Q: The target is a nucleoside triphosphate pyrophosphatase from Alphaproteobacteria.

Target sequence: MGAMLILASSSATRKALLDKAGLPFTAVPAALDERAIEAEAVAAGADGRDVALLLARHKAEAVSNSYAGRLVIGADQTLSLGLELLHKPGSREEAVEQLERLRAKTHRLHAAVTLVRDGILLWSDVQTAELTMRDFSPEERDAVLALEGDSILSSVGGYRLEGPSIRLFETVSGDYFTILGLPLLPLLAALRDLAPDILQQGNAL

Starting nanobody, numbered sequentially along the chain: DVQLQASGGGSVQAGGSLRLSCVASQNIFPKYSTGWYRQVPGSQRERVALIIHGISLSAGSVEGRFTISRDNAKNSIYLQMNNLKPEDSAVYYCRAVGRGDYWGQGTQVTVSS

Predicted structure:
């Protein structure tokens, strides 16, 4: 029997956040055509906040259909620069391009989280952080990328705030966990309200 | 061709409620991305609430106050607006986007302080 809590994500960062919070869970990736869903939403006027919430719900609902009685966490994070949404870089070269587009500008990260059981949305939240990058040099950028290695390809925007990429930033306004891709404090509050028994189960350390 | 008719606007004091309706001449809402948008003169239209693949989304500025819903039997979508604020004053438009892109004519909402 698996844990009562399911994370509908393959994200190593989100798994680590739940593990460090001591929550027992099973990770089950959701199979979605996220780019197709995003394109339809943007055509209807959805912004990055809308897209993050929509995708978080779709992921949780898709997984929930196979796990009756289980409480499923959906999550998604989008990056907006003005009206444009940026995505995970497909290569190191694309990561360089994204960092140059973000240089000396303010962008936003929108992180959405949902709780679904038996296909029914019980709760959702979306949090936004504002991040301003320094006017860094190509040398500074490349030094940071060398330290990060290929791990930045799994992160939207081509950076990981929890690592050497922090050197590229001037200011960060918003919750740290939101920036990492999961609004952890709102999620924990929702779990205390909706499913307190899950929090009594804790992972053994 | 598809026509959308928006109604339900009016004047209300801050803190009040209104319910907007949008009726389609054909049964398109189940197959289209649908929603409500608003415009203050001199500004671009801003998205207020959407239904995409059966999922309701609201702009952050109206989250918790506005609720979009759909009634397929009546070929209608609705916007329930609660706890209205003066900054909500605008012309509200319904829209359906899919194989076509259809807009309603708009309904004025005016919120006084």
């Amino acid at each position: 029997m698996g844990a009562m809590l399911i994370l509908a994500s393959s994200s190593a960062t989100r798994k680590a956040l739940l593990d460090k919070a001591g929550l027992p869970f099973t990770a089950v990736p959701a199979a979605l055509d996220e780019r197709a869903i995003e394109a339809e939403a943007v055509a209807a006027g959805a912004d990055g906040r809308d897209v993050a919430l929509l995708l978080a719900r779709h992921k949780a609902e898709a997984v929930s259909n196979s796990y009756a009685g289980r409480l499923v966490i959906g999550a998604d994070q989008t990056l907006s620069l003005g009206l444009e949404l940026l995505h995970k870089p497909g290569s190191r070269e694309e990561a360089v391009e994204q960092l140059e587009r973000l240089r000396a500008k303010t962008h936003r990260l929108h992180a959405a989280v949902t709780l679904v059981r038996d296909g029914i949305l019980l709760w959702s939240d979306v949090q936004t952080a504002e991040l301003t990058m320094r006017d860094f040099s190509p040398e500074e950028r490349d030094a940071v990328l060398a330290l990060e290695g290929d791990s930045i390809l799994s992160s939207v925007g081509g950076y990981r705030l929890e690592g050497p990429s922090i050197r590229l930033f001037e200011t960060v306004s918003g919750d740290y966990f939101t920036i990492l891709g999961l609004p952890l404090l709102p999620l924990l509050a929702a779990l205390r309200d909706l499913a307190p028994d899950i929090l009594q189960q804790g992972n053994a350390l | 061709d598809v026509q959308l008719q928006a109604s339900g606007g009016g004047s209300v004091q801050a803190g009040g409620s209104l319910r907007l309706s949008c009726v389609a001449s054909q049964n398109i809402f189940p197959k289209y991305s649908t929603g409500w948008y608003r415009q203050v003169p001199g500004s671009q239209r801003e998205r207020v609430a959407l239904i995409i693949h059966g999922i309701s989304l609201s702009a952050g500025s109206v989250e918790g106050r506005f609720t979009i819903s759909r009634d397929n039997a009546k070929n209608s979508i609705y916007l329930q607006m609660n706890n209205l604020k003066p900054e909500d004053s605008a012309v509200y438009y319904c829209r359906a986007v899919g194989r076509g892109d259809y807009w309603g004519q708009g309904t004025q909402v005016t919120v006084s302080s």

A: Every structure and effect described here is a prediction, and none comes from measurement.

Q: What does L57G, in the binder's CDR2 loop, do?

A: It is expected to hurt badly. Binder L57 rests against target L54, and with glycine the model finds no reliable binding arrangement. Losing that hydrophobic side chain, loosening the backbone, or both could be responsible.

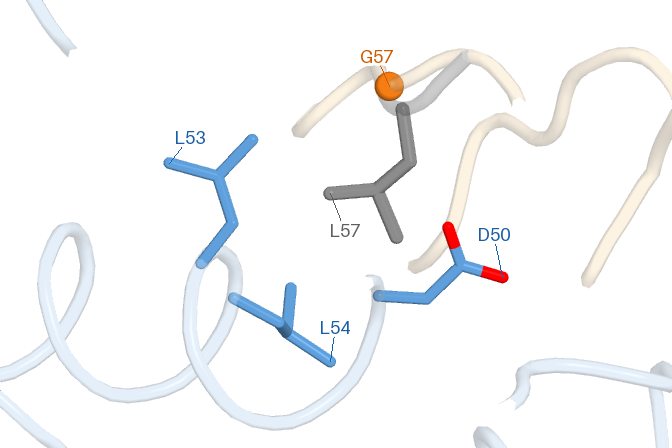
L57G overlaid on the earlier pose, with the old side chain gray, the new residue orange, and target D50, L53 and L54 blue. Only one of the repeated predictions is pictured each time, with dashes for its possible hydrogen bonds; the discussion ignores those that don't recur across predictions.

Q: How does L50Q, also in CDR2, fare?

A: The calculation strongly disfavors it. The binder's leucine lies against A46 in a target loop, whereas the glutamine candidate cannot be placed with confidence. A polar amide is plausibly a poor partner for alanine's methyl group.

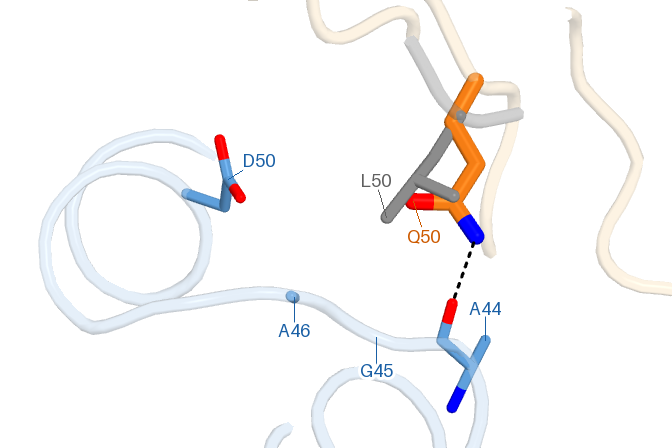
L50Q beside target A44, G45, A46 and D50.

Q: And L50N?

A: The predicted effect is negative. Leucine's packing on target A46 gives way to a glancing contact with target A44. Binder R47 also loses its salt bridge to target D47, and binder S58 its backbone hydrogen bond to target R49. The small polar side chain seems to support this part of the interface poorly.

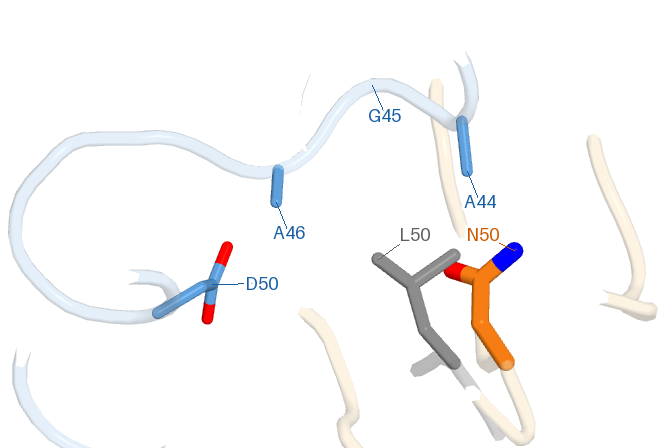
L50N with target A44, G45, A46 and D50.

Q: What about S33R in CDR1?

A: This candidate is inferior by the score. Binder S33 only grazes target E40 and A44, while arginine packs against E40 and forms a salt bridge with it. Those contacts do not explain the decline, though the cost of ordering and desolvating a long charged side chain might.

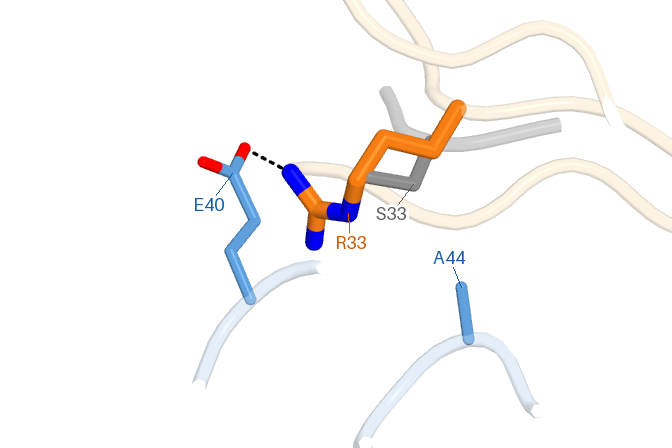
S33R near target E40 and A44.

Q: What happens with L50V?

A: By the model, it is far less likely to bind. No dependable pose emerges to compare with leucine's contact on target A46. Valine is still hydrophobic, but it is shorter and may not reach that surface.

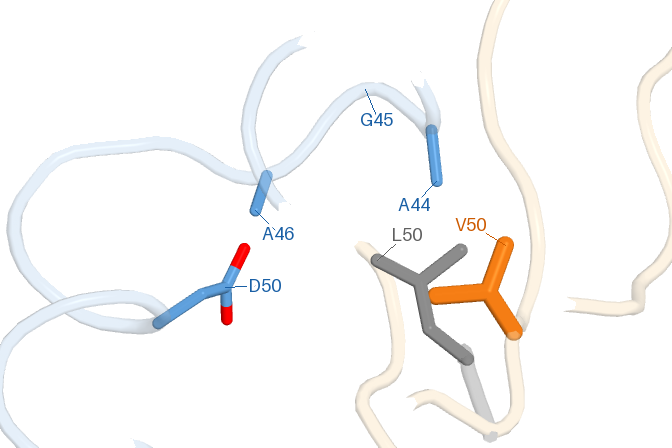
L50V alongside target A44, G45, A46 and D50.

Q: How does the combination S33Y/H53T/L57W compare?

A: Its predicted effect is strongly negative. In the parent sequence, binder S33 skims the target, H53 hydrogen-bonds to target E40 and packs against E40 and H58, and binder L57 meets target L54. The candidate's placement is uncertain. Two bulky aromatics arrive as the histidine leaves, so no single substitution can be blamed.

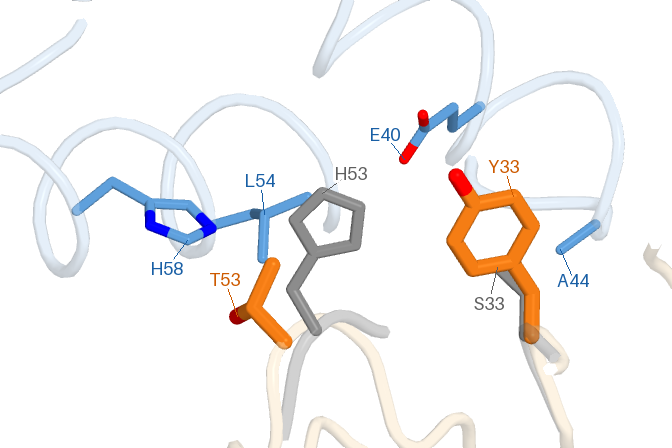
H53T and S33Y overlaid on the earlier pose, with target E40, A44, L54 and H58.

Q: And S33D/I55R/L57F?

A: Together they are expected to hurt. The binder adopts a different pose, where its D33 lies against target G82 and L83 and hydrogen-bonds to the L83 backbone. Binder I55 formerly covered target L54, R57 and H58, with binder L57 also on L54, but neither replacement keeps a stable contact. Which substitution drives the move is unresolved.

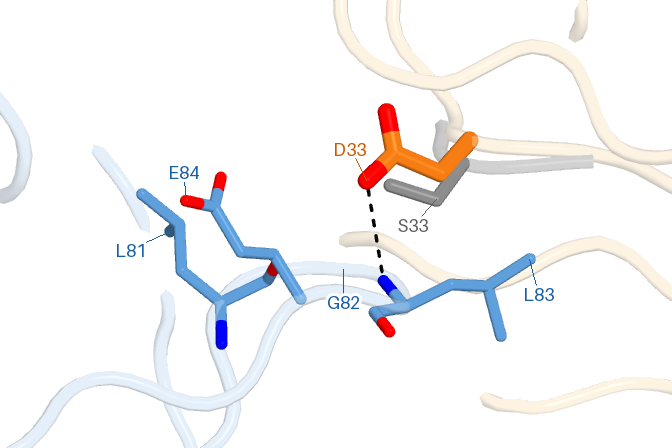
S33D with the old binder overlaid on the new pose, near target L81, G82, L83 and E84.

Q: What does an aromatic ring do in L50F?

A: It is disfavored by the calculation. Phenylalanine keeps leucine's contact with target A46 and adds target D50, so the contacts alone give no clear reason. Perhaps a rigid ring fits awkwardly beside that charged residue.

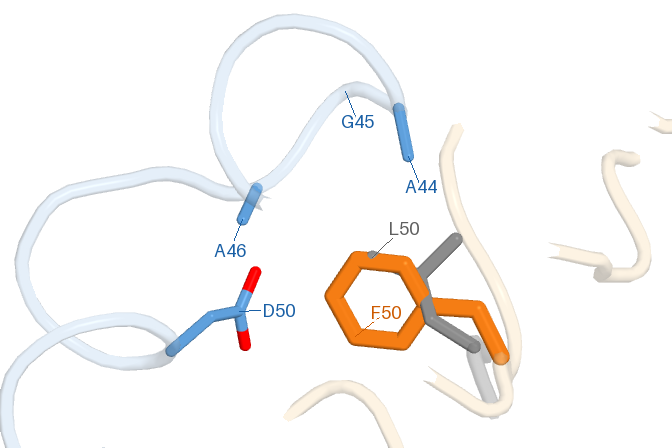
L50F next to target A44, G45, A46 and D50.

Q: What is the result for I52V in CDR2?

A: It is expected to help, and this candidate becomes the parent sequence. Valine sits against target A41 and L54, just as isoleucine does. Unchanged partners leave the gain unexplained, although a side chain one carbon smaller may settle more easily into this hydrophobic patch.

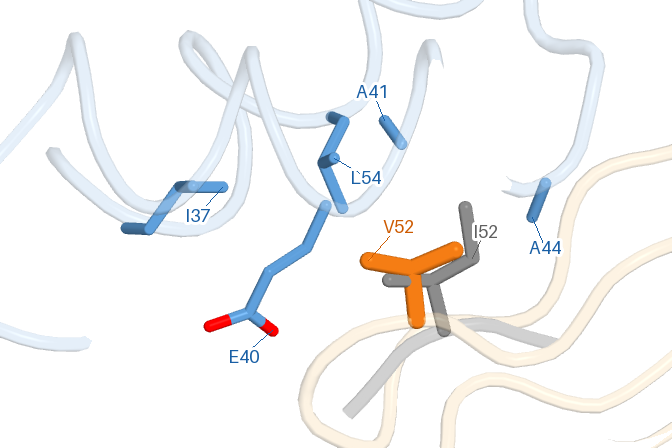
I52V among target I37, E40, A41, A44 and L54.

Q: With binder V52 in place, what does L50W do?

A: The candidate is far inferior by the score. Binder L50 now contacts both target A44 and A46, while tryptophan leaves the model without a convincing pose. Its double ring is probably too large for the space.

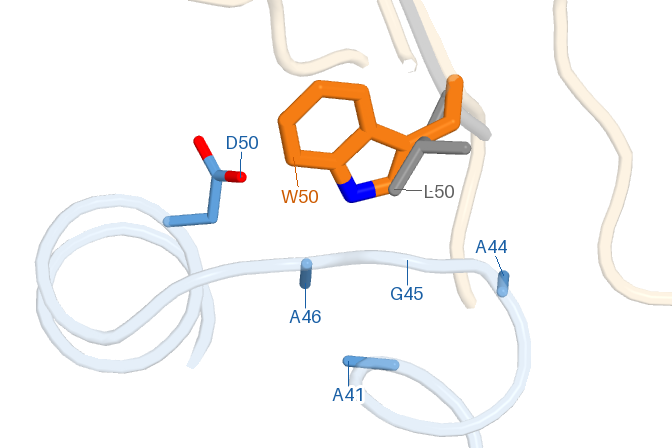
L50W overlaid on the earlier pose, with target A41, A44, G45, A46 and D50.

Q: How about I55V in CDR2?

A: The predicted effect is neutral, so the parent sequence keeps I55. Both side chains lie against target L54, R57 and H58, suggesting that isoleucine's extra carbon matters little here. Binder H53 gains a backbone hydrogen bond to target H58 without a clear benefit.

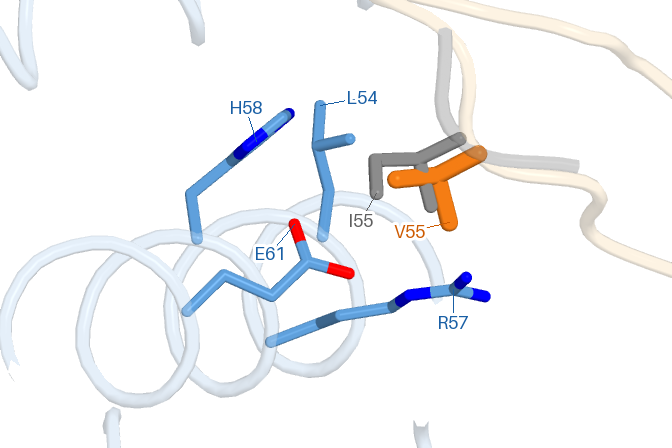
I55V beside target L54, R57, H58 and E61.

Q: And V52N?

A: This substitution is expected to hurt greatly. Asparagine keeps valine's contact with target L54, gives up target A41, and hydrogen-bonds to target E40 and H58. Meanwhile, binder L50 leaves target A44 and A46, and binder R47 loses its salt bridge to target D47. The new polar bonds apparently cannot repay those losses.

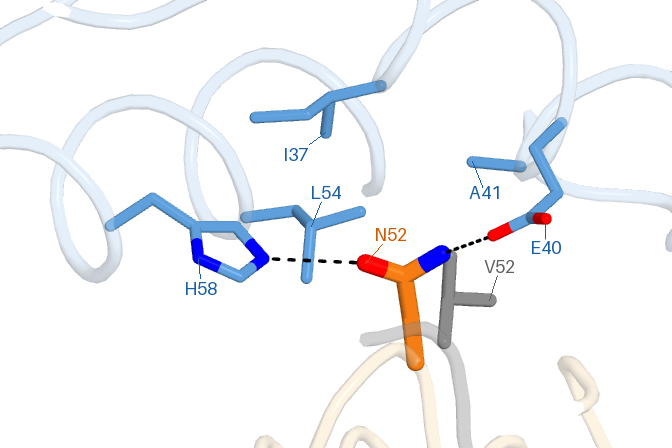
V52N among target I37, E40, A41, L54 and H58.

Q: What does R95F do in CDR3?

A: The score is about level, and the substitution is not carried forward. Binder R95 hydrogen-bonds to the backbone of target A43, whereas phenylalanine merely brushes target A44. Binder Y37 also loses its hydrogen bond to the target A44 backbone, and binder R47 its salt bridge to target D47. Why these losses cost so little is unclear.

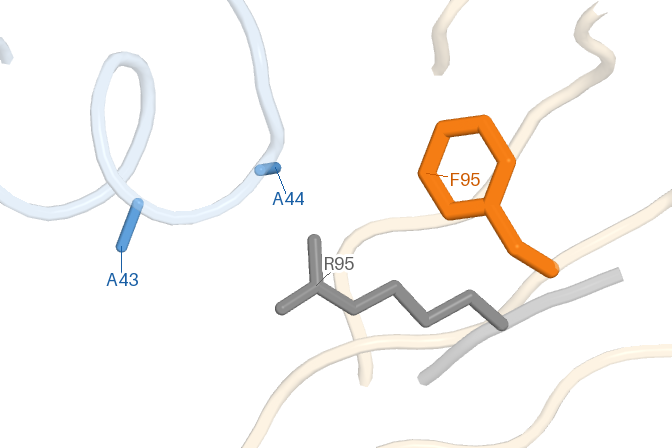
R95F near target A43 and A44.

Q: How does S33P fare?

A: The calculation favors it, and P33 joins V52 in the parent sequence. Serine's faint contact with target E40 and A44 becomes packing against E40, although binder R95 loses its hydrogen bond to target A43. Proline's compact ring may supply a close-fitting surface while restricting the motion of CDR1.

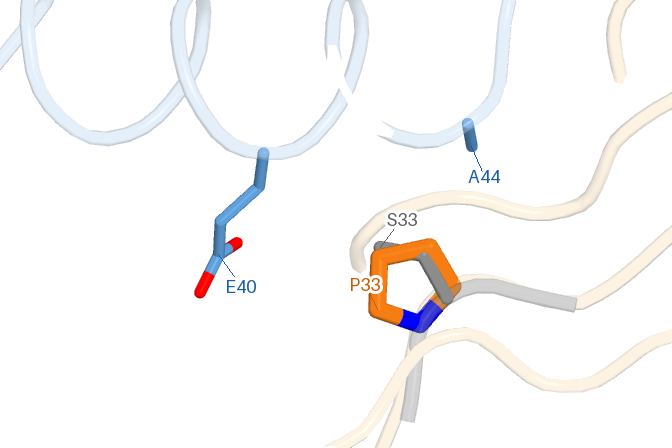
S33P beside target E40 and A44.

Q: What about G100N in CDR3?

A: It is expected to make little difference, and the parent sequence retains glycine. Neither residue has a lasting contact with the target, which may explain the tolerance. Binder Y37 gains packing against target A44, with no evident advantage.

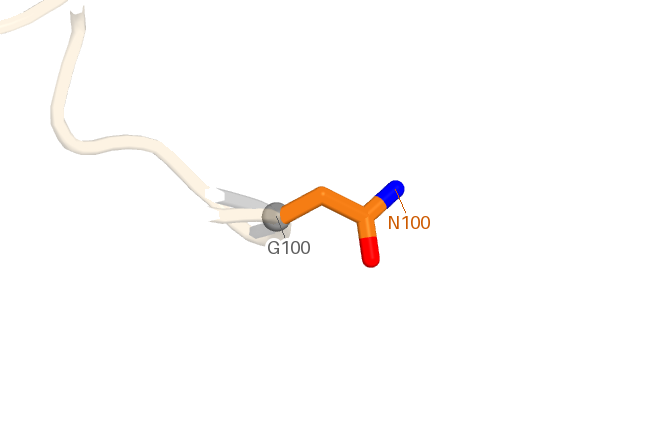
G100N, with no target residue close enough to be drawn.

Q: And R95I?

A: By the model, this candidate is less likely to bind. Binder R95 now only skirts target A43 and A44, and isoleucine lightly touches A44 alone, while binder P33 gains packing on that alanine. These small shifts do not account for the decline.

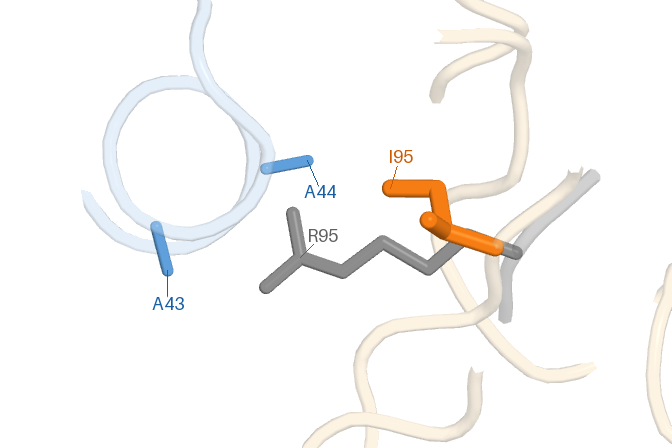
R95I alongside target A43 and A44.

Q: What comes of L50I/H53R/S58Y?

A: The predicted effect is positive, and all three substitutions are kept. Binder I50 preserves leucine's contacts with target A44 and A46. Binder R53 replaces histidine's hydrogen bond to target E40 with a salt bridge, and packs against target I37 instead of E40 and H58. Binder S58 grazes target R49 and D50, and tyrosine grazes only D50.

Elsewhere, binder Y37 gains packing on target A44, and binder R95 recovers its hydrogen bond to the target A43 backbone. Pairing arginine with glutamate makes chemical sense, but no candidate isolates any of the three, so the credit belongs to the set.

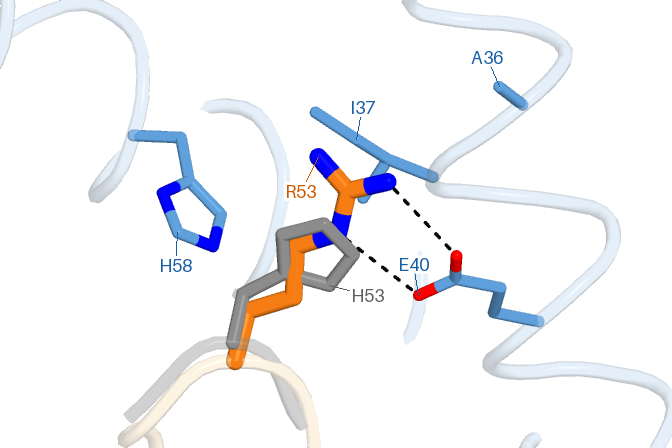
H53R with target A36, I37, E40 and H58.

Q: Which design is best overall?

A: The one carrying S33P/L50I/I52V/H53R/S58Y. It is far superior to the start by the score, and its interface is predicted with confidence.

Final sequence: DVQLQASGGGSVQAGGSLRLSCVASQNIFPKYPTGWYRQVPGSQRERVAIIVRGISLYAGSVEGRFTISRDNAKNSIYLQMNNLKPEDSAVYYCRAVGRGDYWGQGTQVTVSS

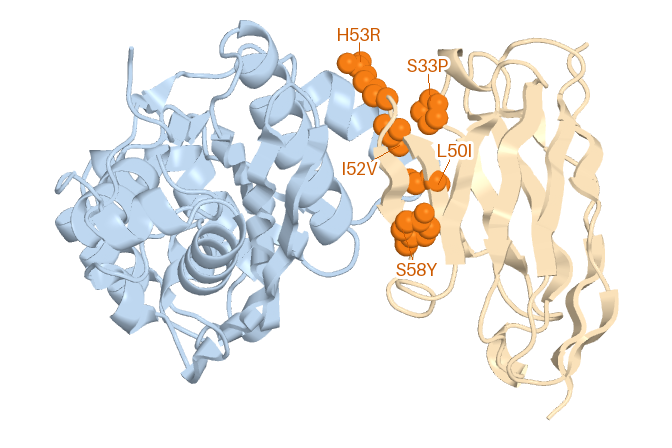
The whole final complex, with the target pale blue, the binder pale orange, and side chains that differ from the start as orange spheres.

Q: What does this target want from a binder?

A: The predictions favor closely fitted aliphatic side chains in CDR2, set against the target's helices and their connecting loop. Binder position 50 suits leucine, or isoleucine in the final combination, against target A44 and A46. Position 52 does best with valine against target A41 and L54. Position 55 accepts isoleucine or valine across target L54, R57 and H58. Binder L57, which ends up against target D50, is worth retaining.

Around that center, the favored design meets target E40 with a compact proline at binder position 33 and a positive arginine at 53, the latter supported only as part of a set. In the binder's framework, R47 pairs with target D50 and Y37 hydrogen-bonds to the target A44 backbone. In CDR3, R95 bonds to the target A43 backbone, and binder V97 covers target A43 and A44.

The predictions argue against polar amides at binder positions 50 and 52, valine or aromatic rings at 50, glycine at 57, arginine at 33 and isoleucine at 95. They also caution against choosing a substitution just for a new hydrogen bond or salt bridge, since the fit of the hydrophobic center appears to matter more.